The nanobody covers a patch of β-strands and neighboring loops on the C-terminal domain of a bacterial protein of the MscS mechanosensitive channel family. All structures here are models, and every effect on binding comes from calculation rather than experiment.

Target sequence: MSLLIPIGVSYDSDPDRVEKILVQEAQKAAGEIAGFLKEPPPFVRFIPGFGDSSLNFTLICQIAEYVDQYLVQHELRKRIFKRFKEEGIEIPFPIRTVYLKQAKEQI

Starting nanobody: QVQLQESGGGLVQAGGSLRLSCAASGSIVSNNIMGWYRQAPGKQRELVAVIIIEEINYADSVKGRFTISRDNAKNTVYLQMDSLRPEDTAVYYCNAIDVNRGGVEYWGQGTQVTVSS

Predicted starting complex, target first:
Amino acid sequence: MSLLIPIGVSYDSDPDRVEKILVQEAQKAAGEIAGFLKEPPPFVRFIPGFGDSSLNFTLICQIAEYVDQYLVQHELRKRIFKRFKEEGIEIPFPIRTVYLKQAKEQI
Amino acid sequence: QVQLQESGGGLVQAGGSLRLSCAASGSIVSNNIMGWYRQAPGKQRELVAVIIIEEINYADSVKGRFTISRDNAKNTVYLQMDSLRPEDTAVYYCNAIDVNRGGVEYWGQGTQVTVSS
């Protein structure tokens, strides 16, 4: 099942560089975090894009089970935050934390 | 393979309305990323509106005038365009991103919207 993680960065950031870093961290984490599937590989889109105070991306991951979303989001956000600090990528304040569920086929 | 087909474009006077439709040949609309983009002559393609699963976002230039919606039973996405302006003149493209298939993208062939003063 798919897990969609919203990520925001400052307008000073290079979108191509941010996308590359997010993909690298997600691909690395898929080999290390329980329930985070390697296939299909995680990917990033610059969507919804330009926000009020941030450049907004969606990181798409595959997880084995619904409950895996909590561990995967927790660990992956920590890795991304650390990597952004190392790369000098600013996260604008305030930081939004949104849990997006991949809806079951119920509506 | 999913195919997307836009319809509903045309010539309209400023202040008028159009409703664009995007019919998908496969079941893609309900649990994916669905968007409308536009490209004016000599400009880059830009996002107009997007549905990310259940969340909706609009470009600032169309907020309050345009409304994206979907009909999952008809596998169709709509763009209601009200209070049209000459600067809305563009080819409008439907886009789908399959989040379960590694982000495979599908594009329609586009529909022309021309807004005259």
């Amino acid at each position: 099942m798919s897990l969609l993680i919203p990520i925001g960065v400052s307008y000073d950031s290079d979108p191509d560089r941010v996308e590359k870093i997010l993909v690298q961290e997600a691909q690395k984490a898929a080999g290390e975090i329980a329930g985070f599937l390697k296939e299909p590989p995680p990917f990033v889109r610059f969507i919804p894009g330009f926000g009020d105070s941030s450049l907004n991306f969606t990181l798409i991951c595959q997880i084995a089970e619904y409950v895996d979303q909590y561990l995967v989001q927790h660990e992956l956000r920590k890795r991304i935050f650390k990597r952004f600090k190392e790369e000098g990528i600013e996260i604008p304040f305030p930081i939004r934390t949104v849990y997006l569920k991949q809806a079951k086929e119920q509506i | 393979q999913v195919q997307l087909q836009e319809s509903g474009g045309g010539l309209v006077q400023a202040g008028g309305s159009l409703r664009l439709s995007c019919a998908a040949s496969g079941s893609i609309v309900s649990n994916n990323i669905m968007g409308w983009y536009r490209q004016a002559p000599g400009k880059q393609r830009e996002l107009v509106a997007v549905i990310i699963i259940e969340e909706i976002n609009y470009a600032d230039s169309v907020k309050g005038r345009f409304t994206i919606s979907r009909d999952n039973a008809k596998n169709t996405v709509y763009l209601q365009m009200d209070s049209l302006r000459p600067e809305d003149t563009a080819v409008y493209y439907c886009n789908a991103i399959d989040v379960n298939r590694g982000g495979v993208e599908y594009w329609g062939q586009g529909t022309q919207v021309t807004v005259s003063s």

Numbering runs sequentially along each chain and follows no antibody scheme. In the starting model, CDR2 lies against the target's L4 and the loop bearing I47 and P48, while CDR3 reaches across target strand residues S2, F43, R45, I60 and Q62. Binder E105 forms a salt bridge with target R45. Each round mutates the incumbent, the best design so far, and is compared with it.

Round 1 tries V99H in CDR3. The valine packs against target S2 and I60, and its backbone hydrogen-bonds to S2 and Q62. The variant is a far poorer predicted binder, with no reliable placement on the target. A rigid, polar ring may be a bad match for this partly hydrophobic spot.

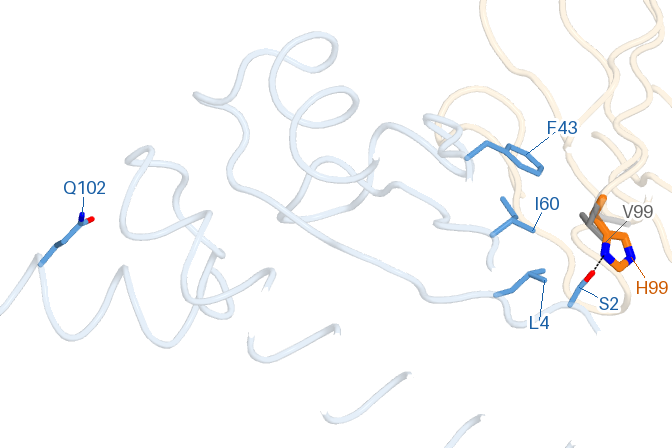
V99H near target S2, L4, F43 and I60, with the old side chain gray, the new one orange and target residues blue. Only one of the repeated predictions is pictured each time, with dashes for its possible hydrogen bonds; the text follows the consensus of the predictions, so the two can differ.

Round 2 makes G103D, at a CDR3 glycine whose backbone hydrogen-bonds to target R45. The modelled interaction gets much weaker, and no dependable pose emerges. Aspartate beside arginine looks attractive on charge alone, but the loop may need glycine's small size or backbone freedom to approach this closely.

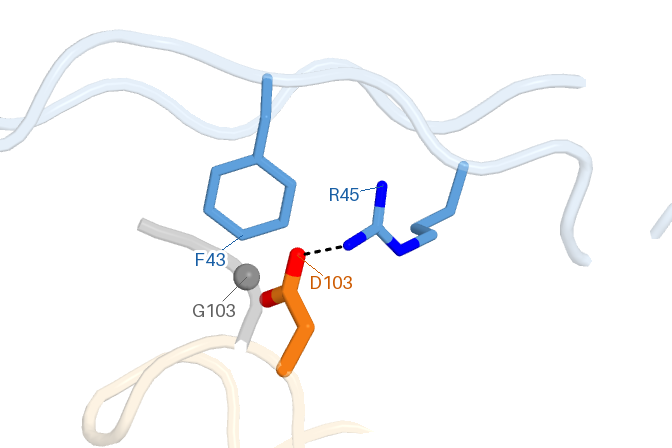
G103D beside target F43 and R45.

In round 3, N100T replaces a CDR3 asparagine that hydrogen-bonds to target S2. The mutation is predicted to be tolerated, with about no change. Threonine only grazes target S2, P40 and Q62, while binder V99 loses its backbone bond to S2 and binder V50 leaves target P48. The bonds to S2 therefore seem dispensable here. The starting design remains the incumbent.

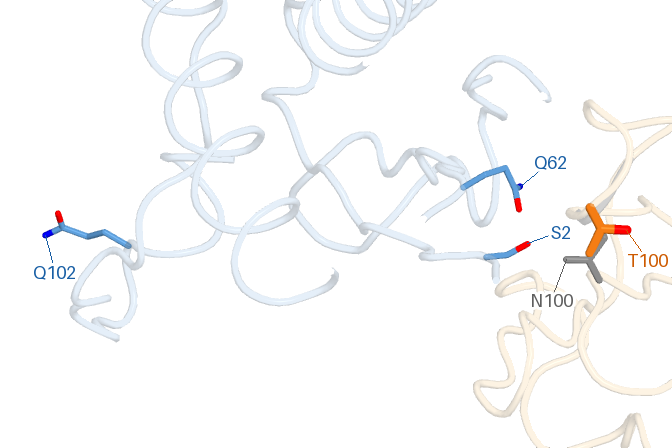
N100T with target S2, Q62 and Q102.

Round 4 combines I33W/E54A/G103H. I33 in CDR1 rests on target I47, E54 in CDR2 has no lasting contact, and G103 bonds to target R45. The set is predicted to be severely damaging and cannot be positioned with confidence. Losing the glycine could be enough, as in round 2, though the bulky tryptophan may also contribute.

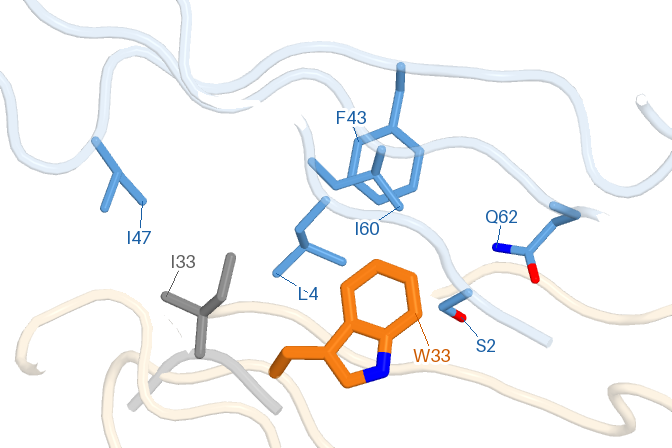
I33W with target L4, F43, I47 and I60.

Round 5 pairs I52F/N100T. I52 in CDR2 packs against target I47 and P48, and N100 bonds to target S2. The result is a much poorer predicted binder whose pose is uncertain. Since N100T alone was neutral, suspicion falls on the phenylalanine, which may not fit the space that isoleucine fills.

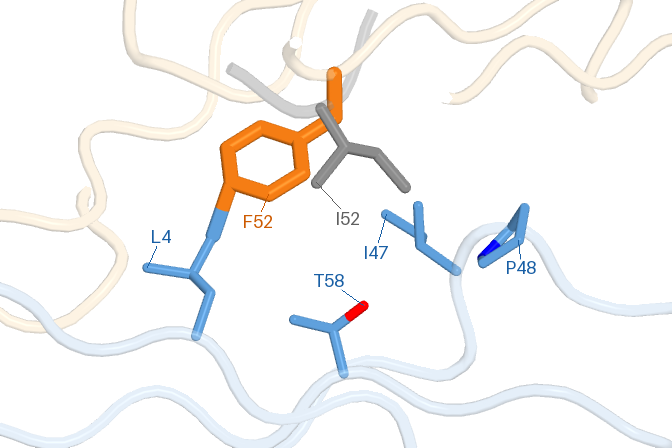
I52F among target L4, I47, P48 and T58.

Round 6 brings D98M/N100Q/G102A to CDR3. D98 brushes target F43, N100 bonds to target S2, and G102 lightly touches target P40 and F43. The modelled interaction gets stronger, and this design becomes the incumbent. A102 now packs on target P41. Q100 keeps the bond to S2 and reaches the target's C-terminal tail, packing on A103 and bonding to its backbone, while M98 lies against the target's E105. Binder V99 loses its contacts with target S2 and I60. The added nonpolar surface and longer reach plausibly help, but no single mutation can take the credit.

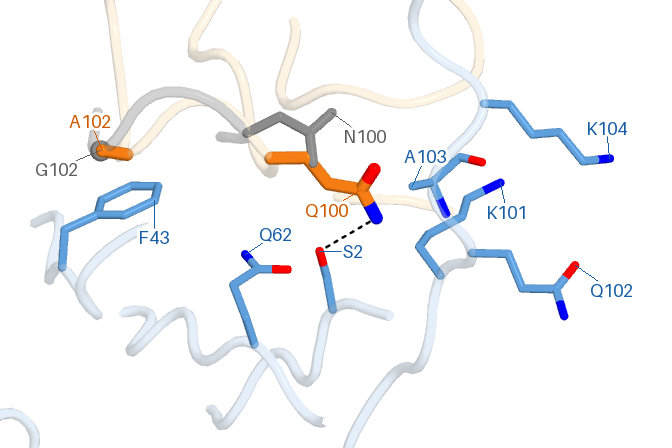
N100Q and G102A with target S2, F43, Q62 and A103.

Round 7 tests I53R in CDR2, where the incumbent's isoleucine touches target L4 and the tail residues Y99 and K101. This is predicted to be advantageous and is carried forward. Arginine still packs on L4 and adds a hydrogen bond to the backbone of target S2. The pose shifts, returning binder V99 to S2 and ending the packing of binder E55, M98 and Q100 on the tail. Arginine probably suits the site because its aliphatic stem can cover leucine while its tip reaches an exposed backbone carbonyl.

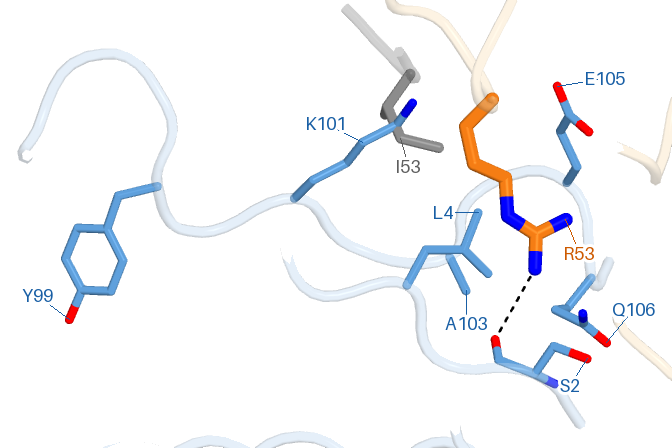
I53R with target S2, L4, Y99 and K101.

Round 8 introduces A102S/G103L, changing the alanine on target P41 and the glycine bonded to target R45. The pair is predicted to be highly damaging, and the model finds no convincing pose. Serine makes the proline's partner more polar, but the repeated losses whenever G103 is replaced make leucine the likelier cause.

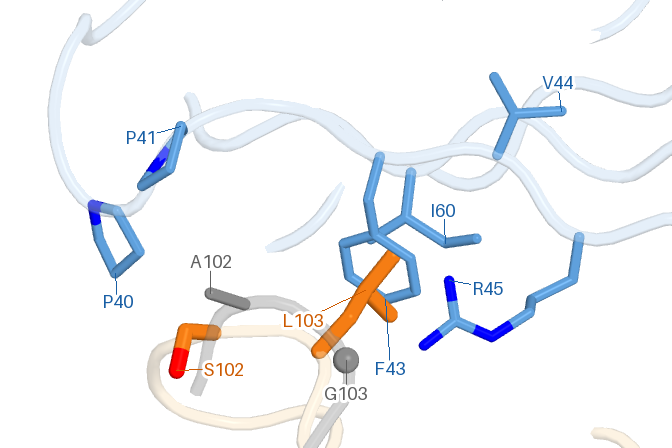
A102S/G103L laid onto the incumbent's pose, near target P40, P41, F43 and R45.

Round 9 makes the conservative mutation I52L, at a residue now packing on target I47. The modelled interaction becomes far weaker. Leucine packs on target L4 instead of I47, and binder I33 loses its own contact with L4. Because the two side chains are isomers, shape is the likely issue: isoleucine's β-branch may be what holds it against I47.

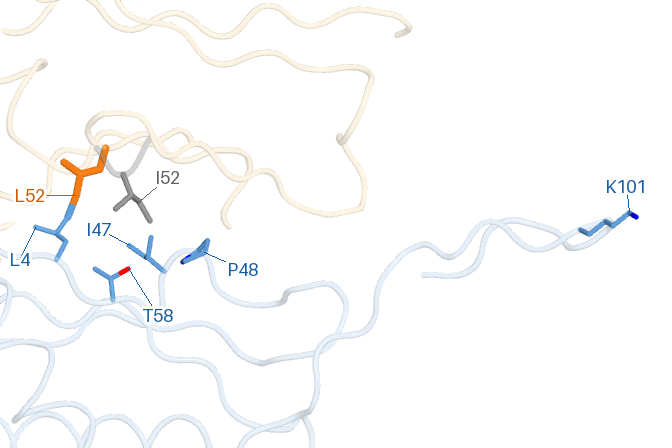
I52L with target L4, I47, P48 and T58.

Round 10 applies E55R/V99F/Q100R. E55 has no stable contact, V99 packs on target S2 and L4 with a backbone bond to Q62, and Q100 now only skims target M1, S2, P40 and Q62. This is a poorer predicted binder. F99 keeps valine's contacts and adds target I60, but the arginines hardly engage, R55 just grazing target P6. Binder I33 leaves target L4, framework L47 leaves target P48, and binder D60 moves away from the like-charged target D52. The nanobody may sit differently, though these contacts do not single out a cause.

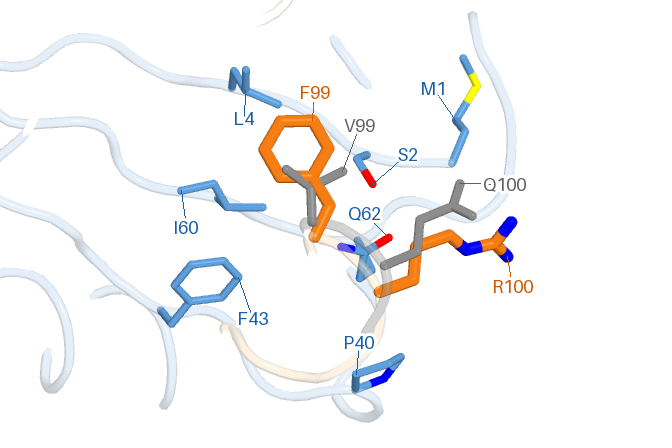
V99F and Q100R with target S2, L4, P40, I60 and Q62.

In round 11 the mutations are V50G/M98Y. V50 in CDR2 packs against target I47 and P48, whereas M98 only brushes target F43. The variant is a far poorer predicted binder and settles into no trustworthy pose. Removing valine probably leaves a gap against the hydrophobic loop, although the tyrosine's share is unknown.

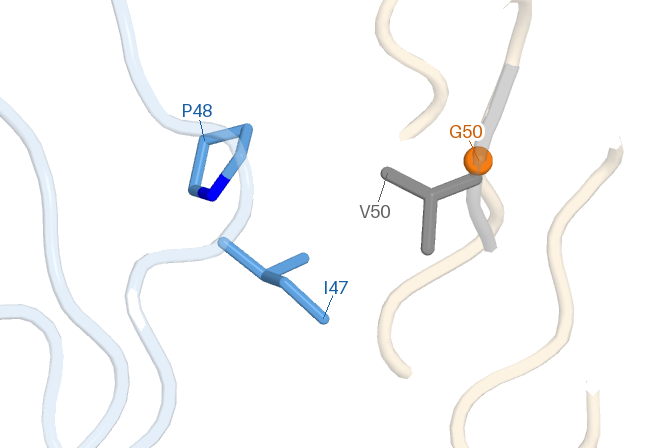
V50G beside target I47 and P48.

Round 12 tries M98D/V99Y/A102G, which restores the starting residues at 98 and 102. M98 is marginally near target F43, V99 contacts target S2, L4 and Q62, and A102 rests on target P41. Together they are predicted to be very damaging. Y99 retains valine's contacts and adds target I60, but D98 holds no steady contact, G102 gives up packing on P41, and binder I97 comes off target F43. Lost nonpolar packing is a plausible reason, whether it stems from the reversions or from accommodating the ring.

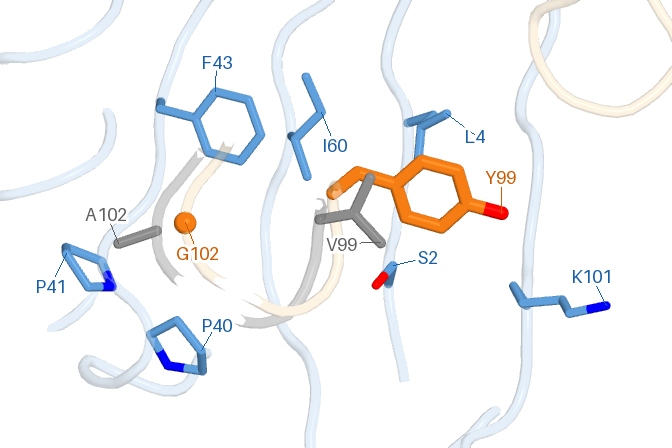
V99Y and A102G with target S2, L4, P41, F43 and I60.

Round 13 makes I97Y, at a CDR3 isoleucine lying against target F43 and R45. The modelled interaction weakens sharply, leaving the binding mode unresolved. Tyrosine could in principle stack with either residue, but the space probably fits only a more compact side chain.

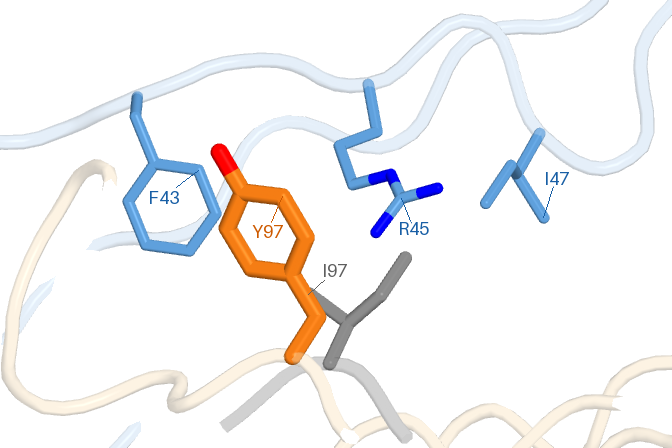
I97Y with target F43, R45 and I47.

Round 14 joins E55D/V99L. E55 makes no persistent contact, and V99 packs on target S2 and L4 while bonding to Q62. The variant is a better predicted binder and takes over as incumbent. L99 preserves those contacts and extends to target I60, while D55 stays unengaged. Leucine is the likelier contributor, though it is not tested alone. Phenylalanine and tyrosine also reached I60, so an aliphatic shape may matter more than that contact itself. Binder I33 again leaves target L4, suggesting that this loss does not explain rounds 9 and 10.

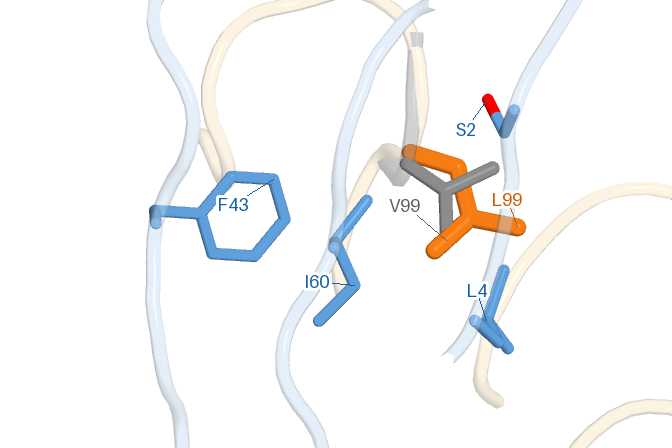
V99L with target S2, L4, F43 and I60.

Round 15 tests L99W/A102R. L99 sits against target S2, L4 and I60 with its backbone bonded to Q62, and A102 packs on target P41. Predicted binding is much poorer, and the complex cannot be modelled reliably. Both replacements are considerably larger, and either could crowd CDR3 off the surface.

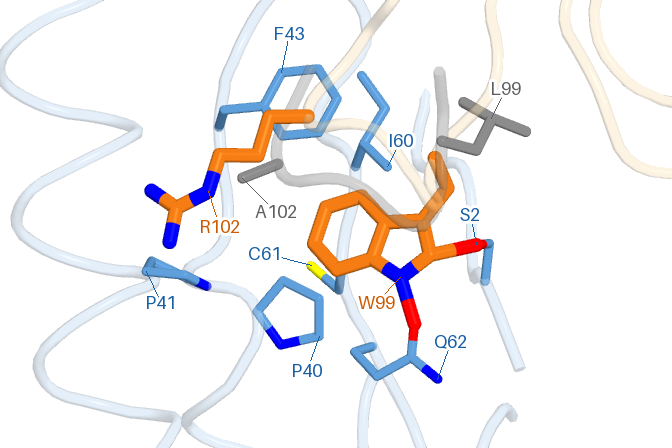
L99W/A102R with target S2, P40, P41, F43 and I60.

Round 16 returns to I97Y on the current incumbent, where isoleucine still packs on target F43 and R45. Once more it is predicted to be severely damaging, with no credible pose. The same result in a second background supports a tight fit at this position.

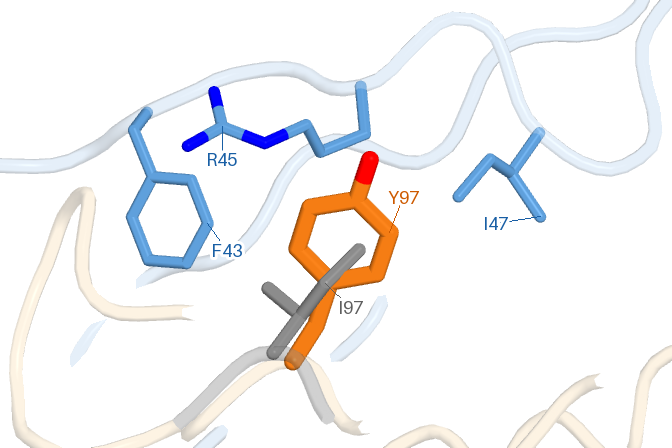
I97Y in the L99 background, with target F43, R45 and I47.

Round 17 makes L99R/A102R, replacing the leucine on target S2, L4 and I60 and the alanine on target P41. The modelled interaction gets far weaker, and the nanobody's placement is in doubt. Long, charged side chains seem ill suited to these largely nonpolar sites. A102R is shared with round 15 and could account for both results.

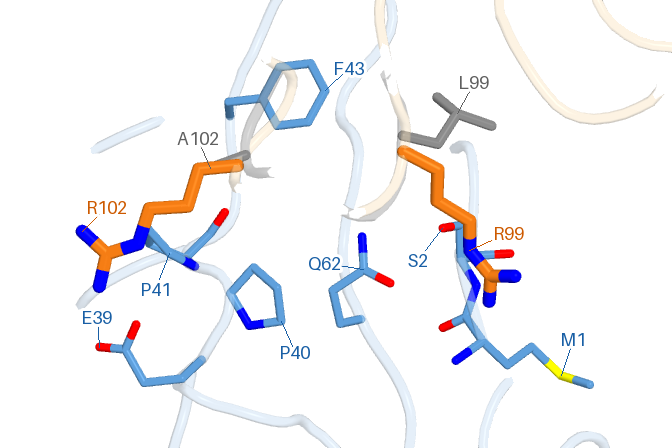
L99R/A102R laid onto the incumbent's pose, near target S2, E39, P41, F43 and Q62.

Round 18 changes CDR2 with I52G/N57R. I52 packs on target I47, and N57 on target P48. The design is a much poorer predicted binder, again without a well-defined pose. Glycine removes the side chain that covers I47, and arginine may crowd the proline, but their effects cannot be separated.

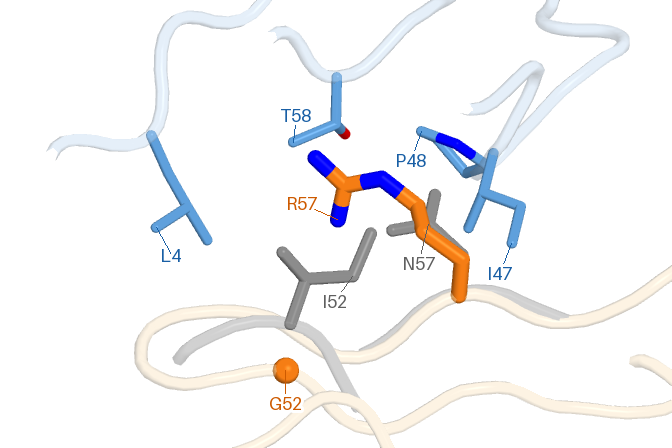
I52G/N57R laid onto the incumbent's pose, near target L4, I47, P48 and T58.

The best design overall is the round 14 incumbent, carrying I53R/E55D/D98M/V99L/N100Q/G102A. It is a far better predicted binder than the start, and its interface is modelled with confidence.

Final nanobody: QVQLQESGGGLVQAGGSLRLSCAASGSIVSNNIMGWYRQAPGKQRELVAVIIREDINYADSVKGRFTISRDNAKNTVYLQMDSLRPEDTAVYYCNAIMLQRAGVEYWGQGTQVTVSS

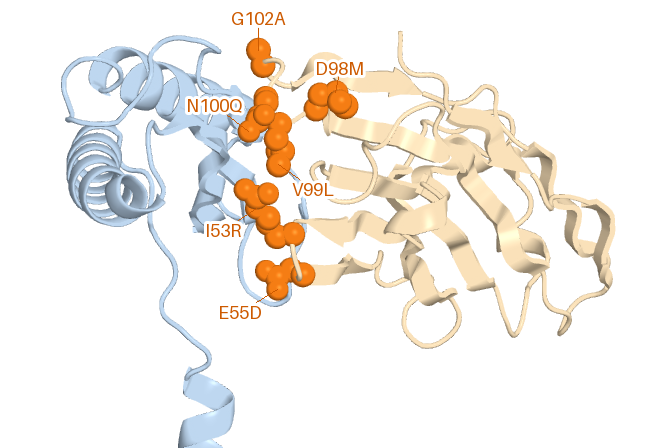
The whole final complex, with the target pale blue, the binder pale orange and side chains that differ from the start as orange spheres.

On this target, the predictions favor compact aliphatic packing supported by backbone hydrogen bonds. In CDR2, binder V50 and I52 cover target I47, with isoleucine specifically preferred at 52, and binder N57 rests on target P48. Position 53 benefits from arginine, which both packs on target L4 and bonds to the backbone of S2.

In CDR3, the models favor isoleucine at 97 against target F43 and R45, and glycine at 103, whose backbone bonds to R45 alongside the salt bridge from binder E105. Leucine at 99 fits target S2, L4 and I60 while its backbone bonds to Q62, and alanine at 102 suits target P41, although both entered with other mutations. Binder positions 55, 98 and 100 make no firm contact in the final model.

The predictions argue most clearly against replacing G103, reshaping I52, or placing tyrosine at 97 or histidine at 99. With less certainty, since these came only in combinations, they also disfavor other rings or arginine at 99, arginine at 102 and glycine at 50.